# Side-chain chemistry of a nanobody against a KTSC domain

The site on this KTSC domain-containing protein from Bacillota poses a problem of mixed chemistry. Aromatic and aliphatic side chains on its strands and helices lie among acidic and basic ones, so a binder must cover nonpolar surface without leaving charged groups cut off from both water and partners. All structures and outcomes here are computed predictions, and no binding has been measured.

Target sequence: MNPVRSSHLKAVGYDEESRTMRVEFHNGIYLYFDVPRTVYEGLLRAPSKGRFHAARIKYKYRYQKDTEVYSLIS

Starting nanobody (VHH): QVQLAESGGGLVQPGGSLRLSCSASGGINRFPITGWYRQAPGKQRELVASILAFTDPITNYADSVKGRFTISRDNVEKRVYLEMNNLKPEDTAVYYCNARYSSDNYWGQGTQVTVSS

The predicted pose of the binder on its target:
Amino acid sequence: MNPVRSSHLKAVGYDEESRTMRVEFHNGIYLYFDVPRTVYEGLLRAPSKGRFHAARIKYKYRYQKDTEVYSLIS
Amino acid sequence: QVQLAESGGGLVQPGGSLRLSCSASGGINRFPITGWYRQAPGKQRELVASILAFTDPITNYADSVKGRFTISRDNVEKRVYLEMNNLKPEDTAVYYCNARYSSDNYWGQGTQVTVSS
């Protein structure tokens, strides 16, 4: 995980083998699936990570909130 | 076509230890979310432990196993492990490996763990 300076985002991580990006917001953790590494690298370099997320990530990639991931039976 | 395989189950005395292992066809590393569930006769399947695989992994445990069980993932061997210590008769169950990617959800066939004197 890479800590980031942002008003919304706490940290970002990427797993190359599963092509999964983890975004830690101050109010929760989200997984984004089928994310190209170039998008993750773009987020790391972005001057505003919140705007990059809103423009390039939020409505483009399937995602699950961390709590939904751990509630596999419910 | 994903096939999960568990190993390491068996019969053990109370207070004993076992280590379960799980692998997947094509490699378990393809799944960011992996875990262990168990089902005892007459009970619903319950989460035992899960691990979200990143450099800084996040783990989650059932209250009944906290402090006794440890989930881990070895990215070189491409296996997920459950180390079970201080086993109790109530830990007796079939243990299932689980792997998830988005809405895809895969289960192994299960391995029996029996804790009996």

Numbering is sequential along each chain and follows no antibody scheme. Each mutant is built on, and compared with, the working design, meaning the best so far.

## 1. P32→S and R100→L

P32→S in CDR1 with R100→L in CDR3 is predicted to weaken binding. Originally, the proline rests against target S18 and T20, while the arginine touches target L72 and hydrogen-bonds to the V69 backbone. The mutant cannot be placed reliably, so contacts offer no explanation. The starting sequence remains the working design.

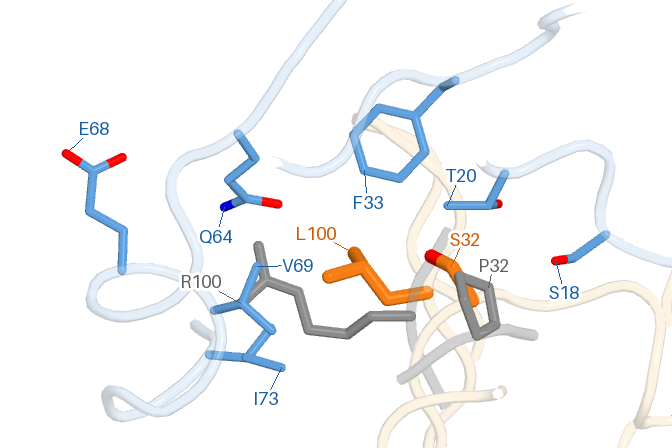
R100→L and P32→S near target S18, T20, V69 and I73, with old side chains gray, new ones orange and target residues blue. Each close-up shows one of several predicted models, with close polar atoms joined by dashes; a bond that most other predictions lack is treated as absent in the text.

## 2. T55→S and S102→Y

Together, T55→S in CDR2 and S102→Y in CDR3 are expected to enhance affinity. Where threonine grazes target M1, serine hydrogen-bonds to its backbone. Position 102 keeps its contact with target F33 but trades hydrogen bonds to R62 and Q64 for packing against both. The ring may help by covering more surface, although neither mutation is tested alone. Both are carried forward.

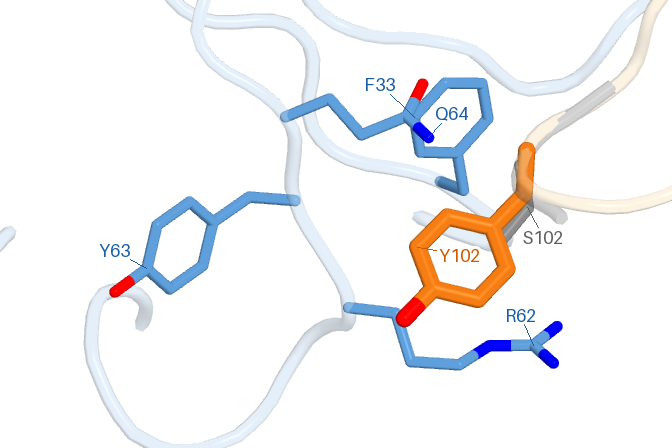
S102→Y beside target F33, R62, Y63 and Q64.

## 3. A53→S

A53→S in CDR2 leaves predicted binding essentially unchanged. Either side chain only brushes target D15, so the added hydroxyl apparently finds no useful partner. Alanine stays.

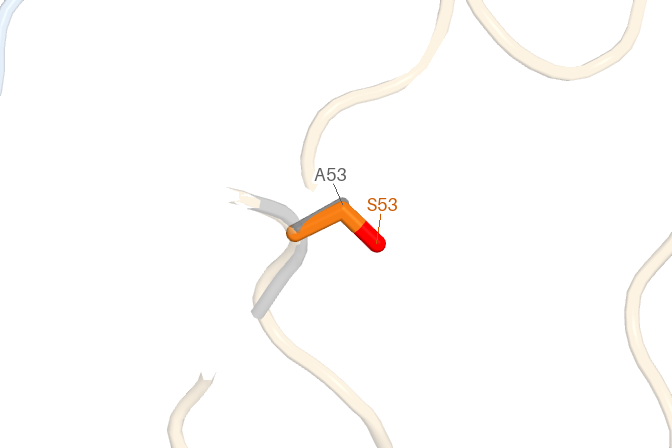
A53→S, with no target residue near enough to be drawn.

## 4. L52→W and S103→Y

The mutant carrying L52→W in CDR2 and S103→Y in CDR3 scores far above the working design. Leucine reaches only target L31, whereas tryptophan spans that strand residue and helical D66, V69 and Y70, hydrogen-bonding to Y70. At 103, a serine that skims target Q64 becomes a tyrosine that lies against Q64 and L72 and hydrogen-bonds to E68.

Elsewhere, binder S55 switches its hydrogen bonding from the target's M1 backbone to that of Y14, and framework R73 gains a salt bridge to target D15. Binder N29 loses its bond to target E17, and binder I33 leaves target L31. The larger rings plausibly fill vacant space, and both join the working design.

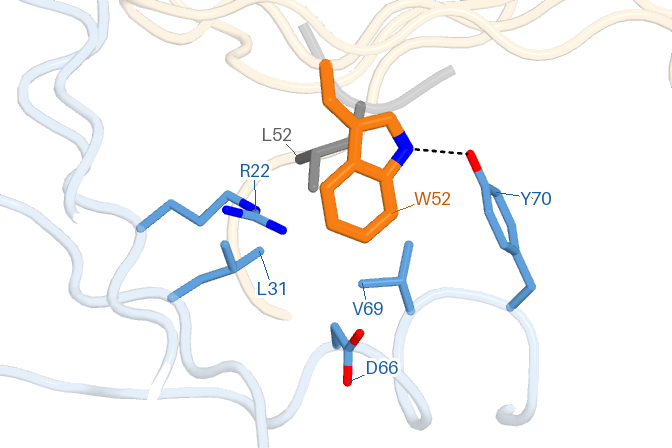
L52→W among target R22, L31, D66, V69 and Y70.

## 5. P32→H and N105→Y

Combining P32→H with N105→Y in CDR3 is predicted to weaken binding greatly. Histidine keeps proline's contact with target T20 but exchanges S18 for F33, while neither residue at 105 engages the target steadily. Binder S55 loses a bond to target Y14, and binder I58 leaves target R22. Losing proline's rigidity may disturb neighbouring loops. Neither mutation is kept.

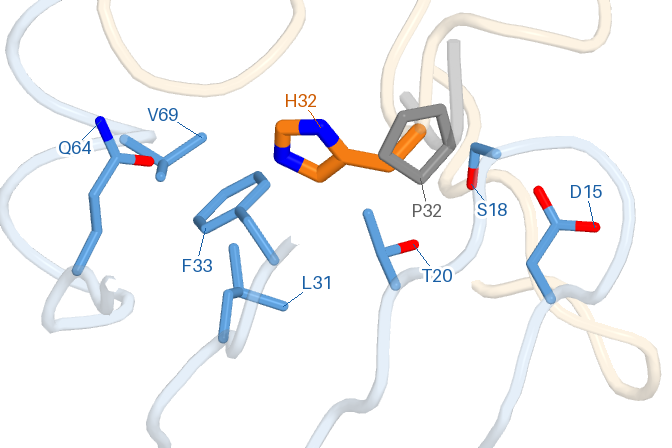
P32→H near target S18, T20, L31 and F33.

## 6. Y102→I and Y103→W

With Y102→I and Y103→W, affinity is expected to fall sharply. In the working design, Y102 meets target F33 and R62, and Y103 meets target Q64 and L72 while bonding to E68. Isoleucine lacks the ring and tryptophan the hydroxyl, but without a dependable model of the complex the cause stays open. Both tyrosines remain.

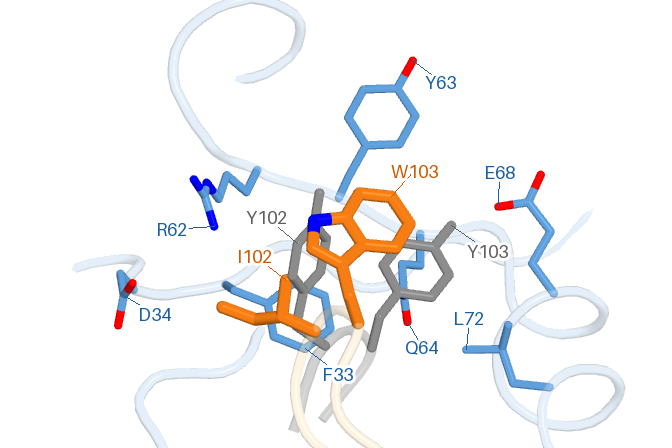
Y102→I and Y103→W with target F33, R62, Q64, E68 and L72.

## 7. R30→E and R100→D

R30→E in CDR1 plus R100→D scores far below the working design. Position 30 loses its faint contact with target E17 and S18. The binder adopts a different pose, with D100 forming a salt bridge to target K58 in place of arginine's contacts with V69 and Y70. Added negative charge may suit this acid-rich site poorly, and the pair is dropped.

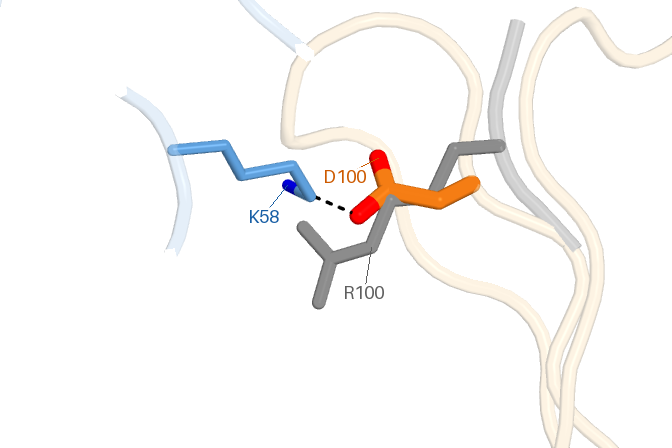
R100→D beside target K58, with the old binder laid onto the new pose.

## 8. Y101→M and Y103→F

Y101→M and Y103→F, both in CDR3, are expected to reduce affinity substantially. They remove the ring that meets target F33 and the hydroxyl available to target E68, respectively. Either loss could matter, but the mutant's placement is too uncertain to tell. The working design stands.

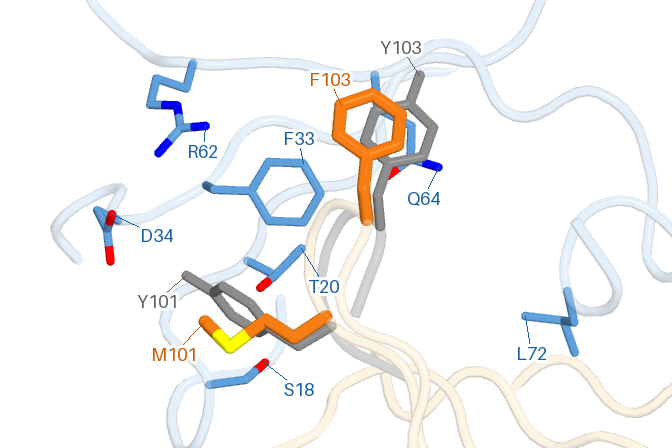
Y103→F and Y101→M near target F33, D34, Q64 and L72.

## 9. P32→N and W52→Y

Introducing P32→N and W52→Y is predicted to weaken binding markedly. Asparagine, like histidine, meets target T20 and F33 instead of S18 and T20. Tyrosine at 52 loses target L31 and only skims D66, V69 and Y70, suggesting that a single ring cannot span what tryptophan does. Binder S55 also loses its bonds to target Y14. Both mutations are discarded.

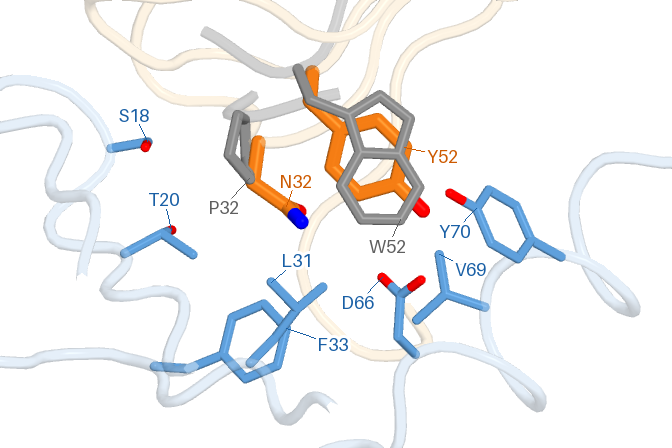
W52→Y and P32→N with target T20, L31, F33, D66, V69 and Y70.

## 10. I58→R and Y101→L

The pairing of I58→R in CDR2 with Y101→L scores far below the working design. Position 58 still touches target R22 but now sets a positive charge beside it, which is probably repulsive. Leucine at 101 preserves contact with target F33. Binder R73 and Y103 lose their polar links to target D15 and E68, respectively. Neither mutation is adopted.

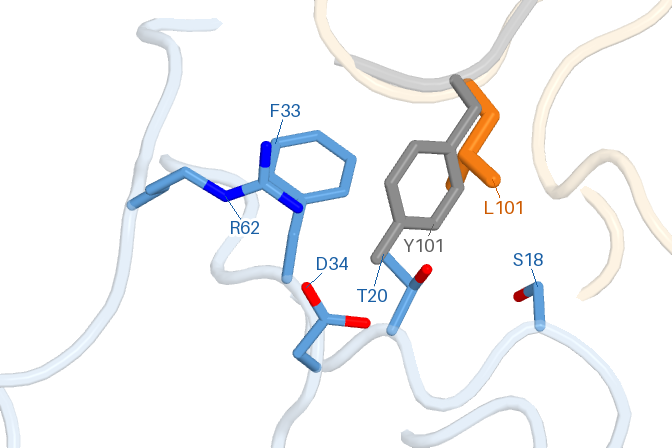
Y101→L beside target S18, T20, F33, D34 and R62.

## 11. N29→G

On its own, N29→G in CDR1 is expected to reduce affinity. Asparagine sits against target E17, whereas glycine makes only glancing contact with D15, E17 and S18. The salt bridge from binder R73 to target D15 also disappears. Lost packing and a more flexible loop are plausible causes, and N29 is retained.

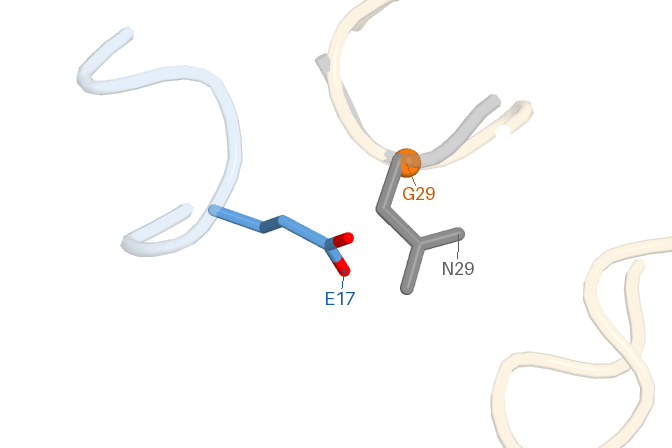
N29→G next to target E17.

## 12. F54→L and Y101→L

For F54→L in CDR2 with Y101→L, the prediction is much weaker binding. Phenylalanine lies across the target strands at G13, Y14, D15, T20, M21, R22 and L31, of which leucine keeps only G13, Y14 and R22. Binder L101 still meets target F33. The shrunken footprint at 54 is a likely contributor, but Y101→L also occurs in mutant 10 and may share responsibility. Both aromatic residues stay.

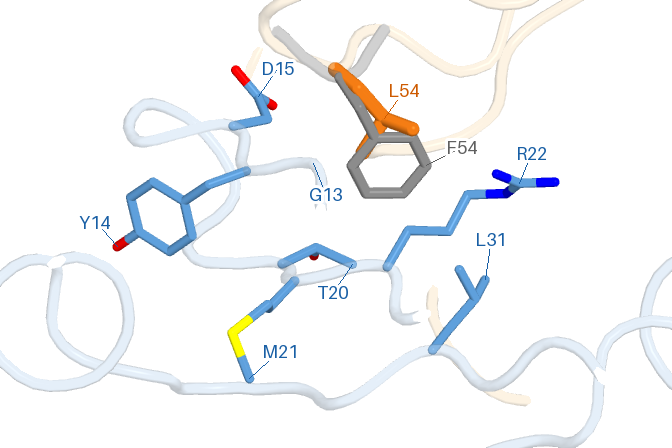
F54→L over target G13, Y14, D15, T20, M21, R22 and L31.

## 13. W52→L and Y102→S

Restoring starting residues through W52→L and Y102→S is expected to reduce affinity greatly. Leucine holds target L31 but gives up the helix. Serine keeps target F33 and a backbone hydrogen bond to Q64 but loses R62. Binder S55 again releases target Y14, as in mutant 9, hinting that W52 helps seat CDR2. The reversions are not kept.

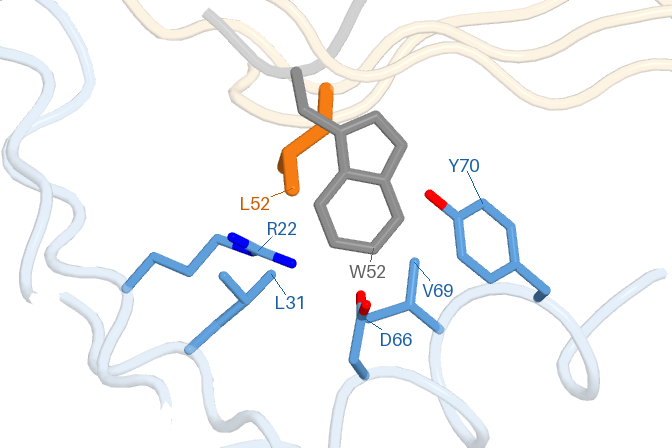
W52→L among target R22, L31, D66, V69 and Y70.

## 14. R100→V

R100→V alone is predicted to strengthen binding. Arginine's hydrogen bond to the target V69 backbone and its contact with Y70 give way to valine nestling against target I73. Binder N105 now touches target L72 and bonds to its backbone, and binder Y102 gains packing with target Q64. In exchange, binder W52 loses its bond to target Y70, and binder Y103 leaves L72. A compact nonpolar side chain may let CDR3 settle better against the helix. V100 enters the working design.

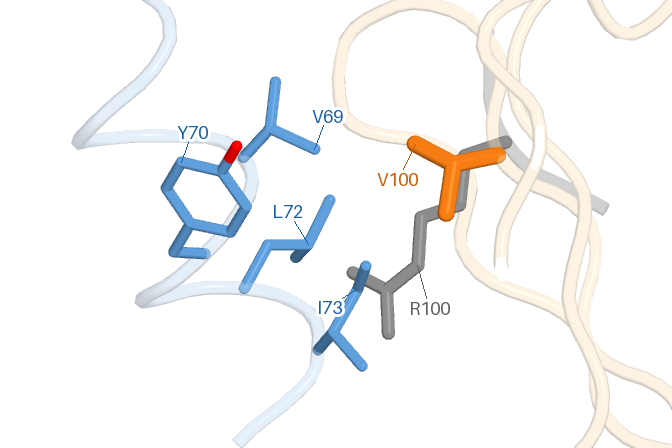
R100→V beside target V69, Y70, L72 and I73.

## 15. P32→Y and S55→V

A mutant bearing P32→Y and S55→V scores far below the working design. Tyrosine leaves target S18 but contacts T20, L31 and F33 and bonds to Q64. Valine forfeits serine's hydrogen bonds to the target Y14 backbone, and binder F54 loses target M21 and L31. The new contacts apparently cannot offset a less well seated CDR2, and the pair is set aside.

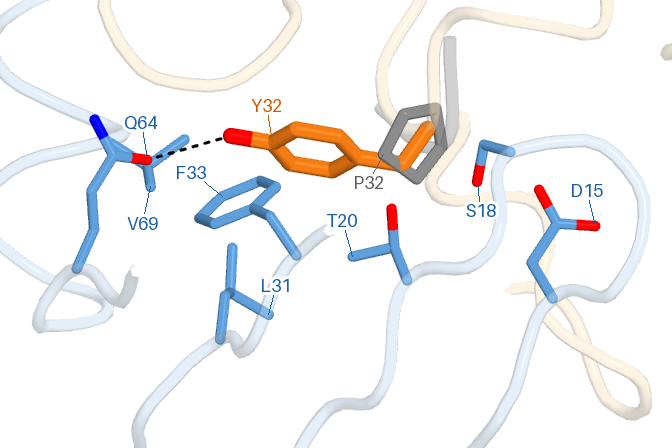
P32→Y near target S18, T20, L31, F33 and Q64.

## 16. A53→P and Y102→N

A53→P with Y102→N is predicted to weaken binding severely. Alanine hardly reaches target D15, but proline could constrain the backbone between binder W52 and F54. Asparagine removes the ring covering target F33, R62 and Q64. No trustworthy pose emerges to support either explanation, and neither mutation is retained.

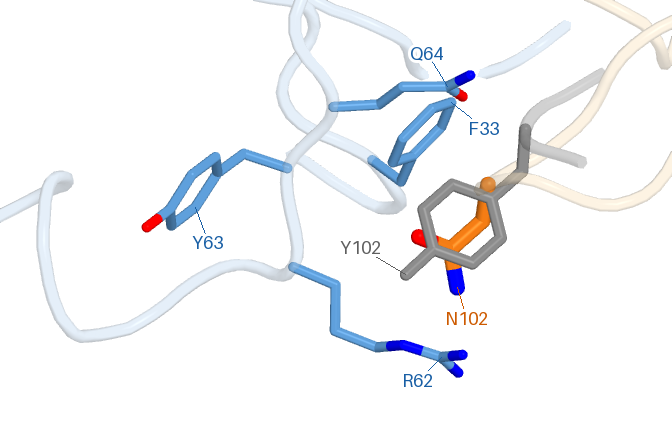
Y102→N with target F33, R62, Y63 and Q64.

## 17. R30→Q

R30→Q scores about level with the working design. Both residues merely graze target E17 and S18, suggesting that positive charge here contributes little. Arginine stays.

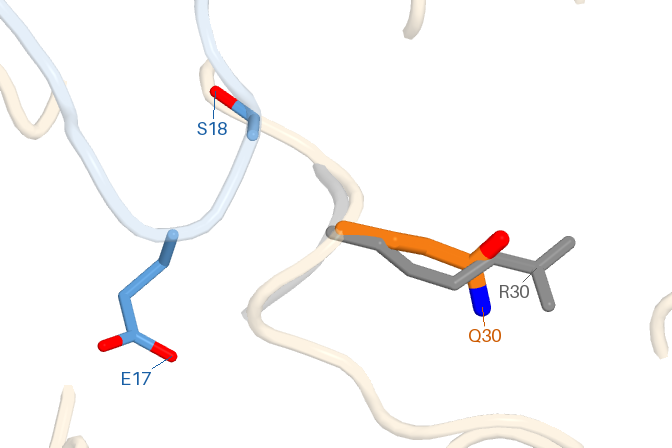
R30→Q near target E17 and S18.

## The final design

Mutant 14 is the best overall, carrying L52→W, T55→S, R100→V, S102→Y and S103→Y. It scores far above the starting nanobody, and its interface is predicted with confidence.

Final sequence: QVQLAESGGGLVQPGGSLRLSCSASGGINRFPITGWYRQAPGKQRELVASIWAFSDPITNYADSVKGRFTISRDNVEKRVYLEMNNLKPEDTAVYYCNAVYYYDNYWGQGTQVTVSS

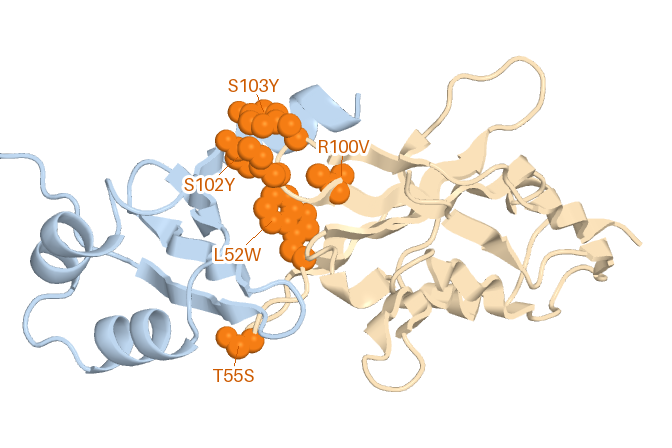
The final complex, with the target pale blue, the binder pale orange and side chains that differ from the start as orange spheres.

## What this target wants from a binder

The predictions favor broad aromatic coverage. In CDR2, W52 bridges target L31 and the helix while F54 covers the strands. In CDR3, Y101 and Y102 meet target F33, and Y101 and Y103 hydrogen-bond to target D34 and E68, respectively. These preferences come from paired mutations, so individual contributions remain inferences.

Around the rings, the models favor small or polar residues matched to their neighbours: binder S55 against the target Y14 backbone, P32 against target S18 and T20, and R73 opposite target D15. Single mutations support asparagine over glycine at 29, beside target E17, and valine over arginine at 100, where it joins framework Y37 and W107 around target I73.

The predictions argue against shrinking the aromatic residues, placing positive charge beside target R22, or making binder positions 30 and 100 acidic together. Every mutant replacing P32 also scores lower, although always with a second mutation present. Mild changes at peripheral binder positions 30 and 53 bring no predicted gain.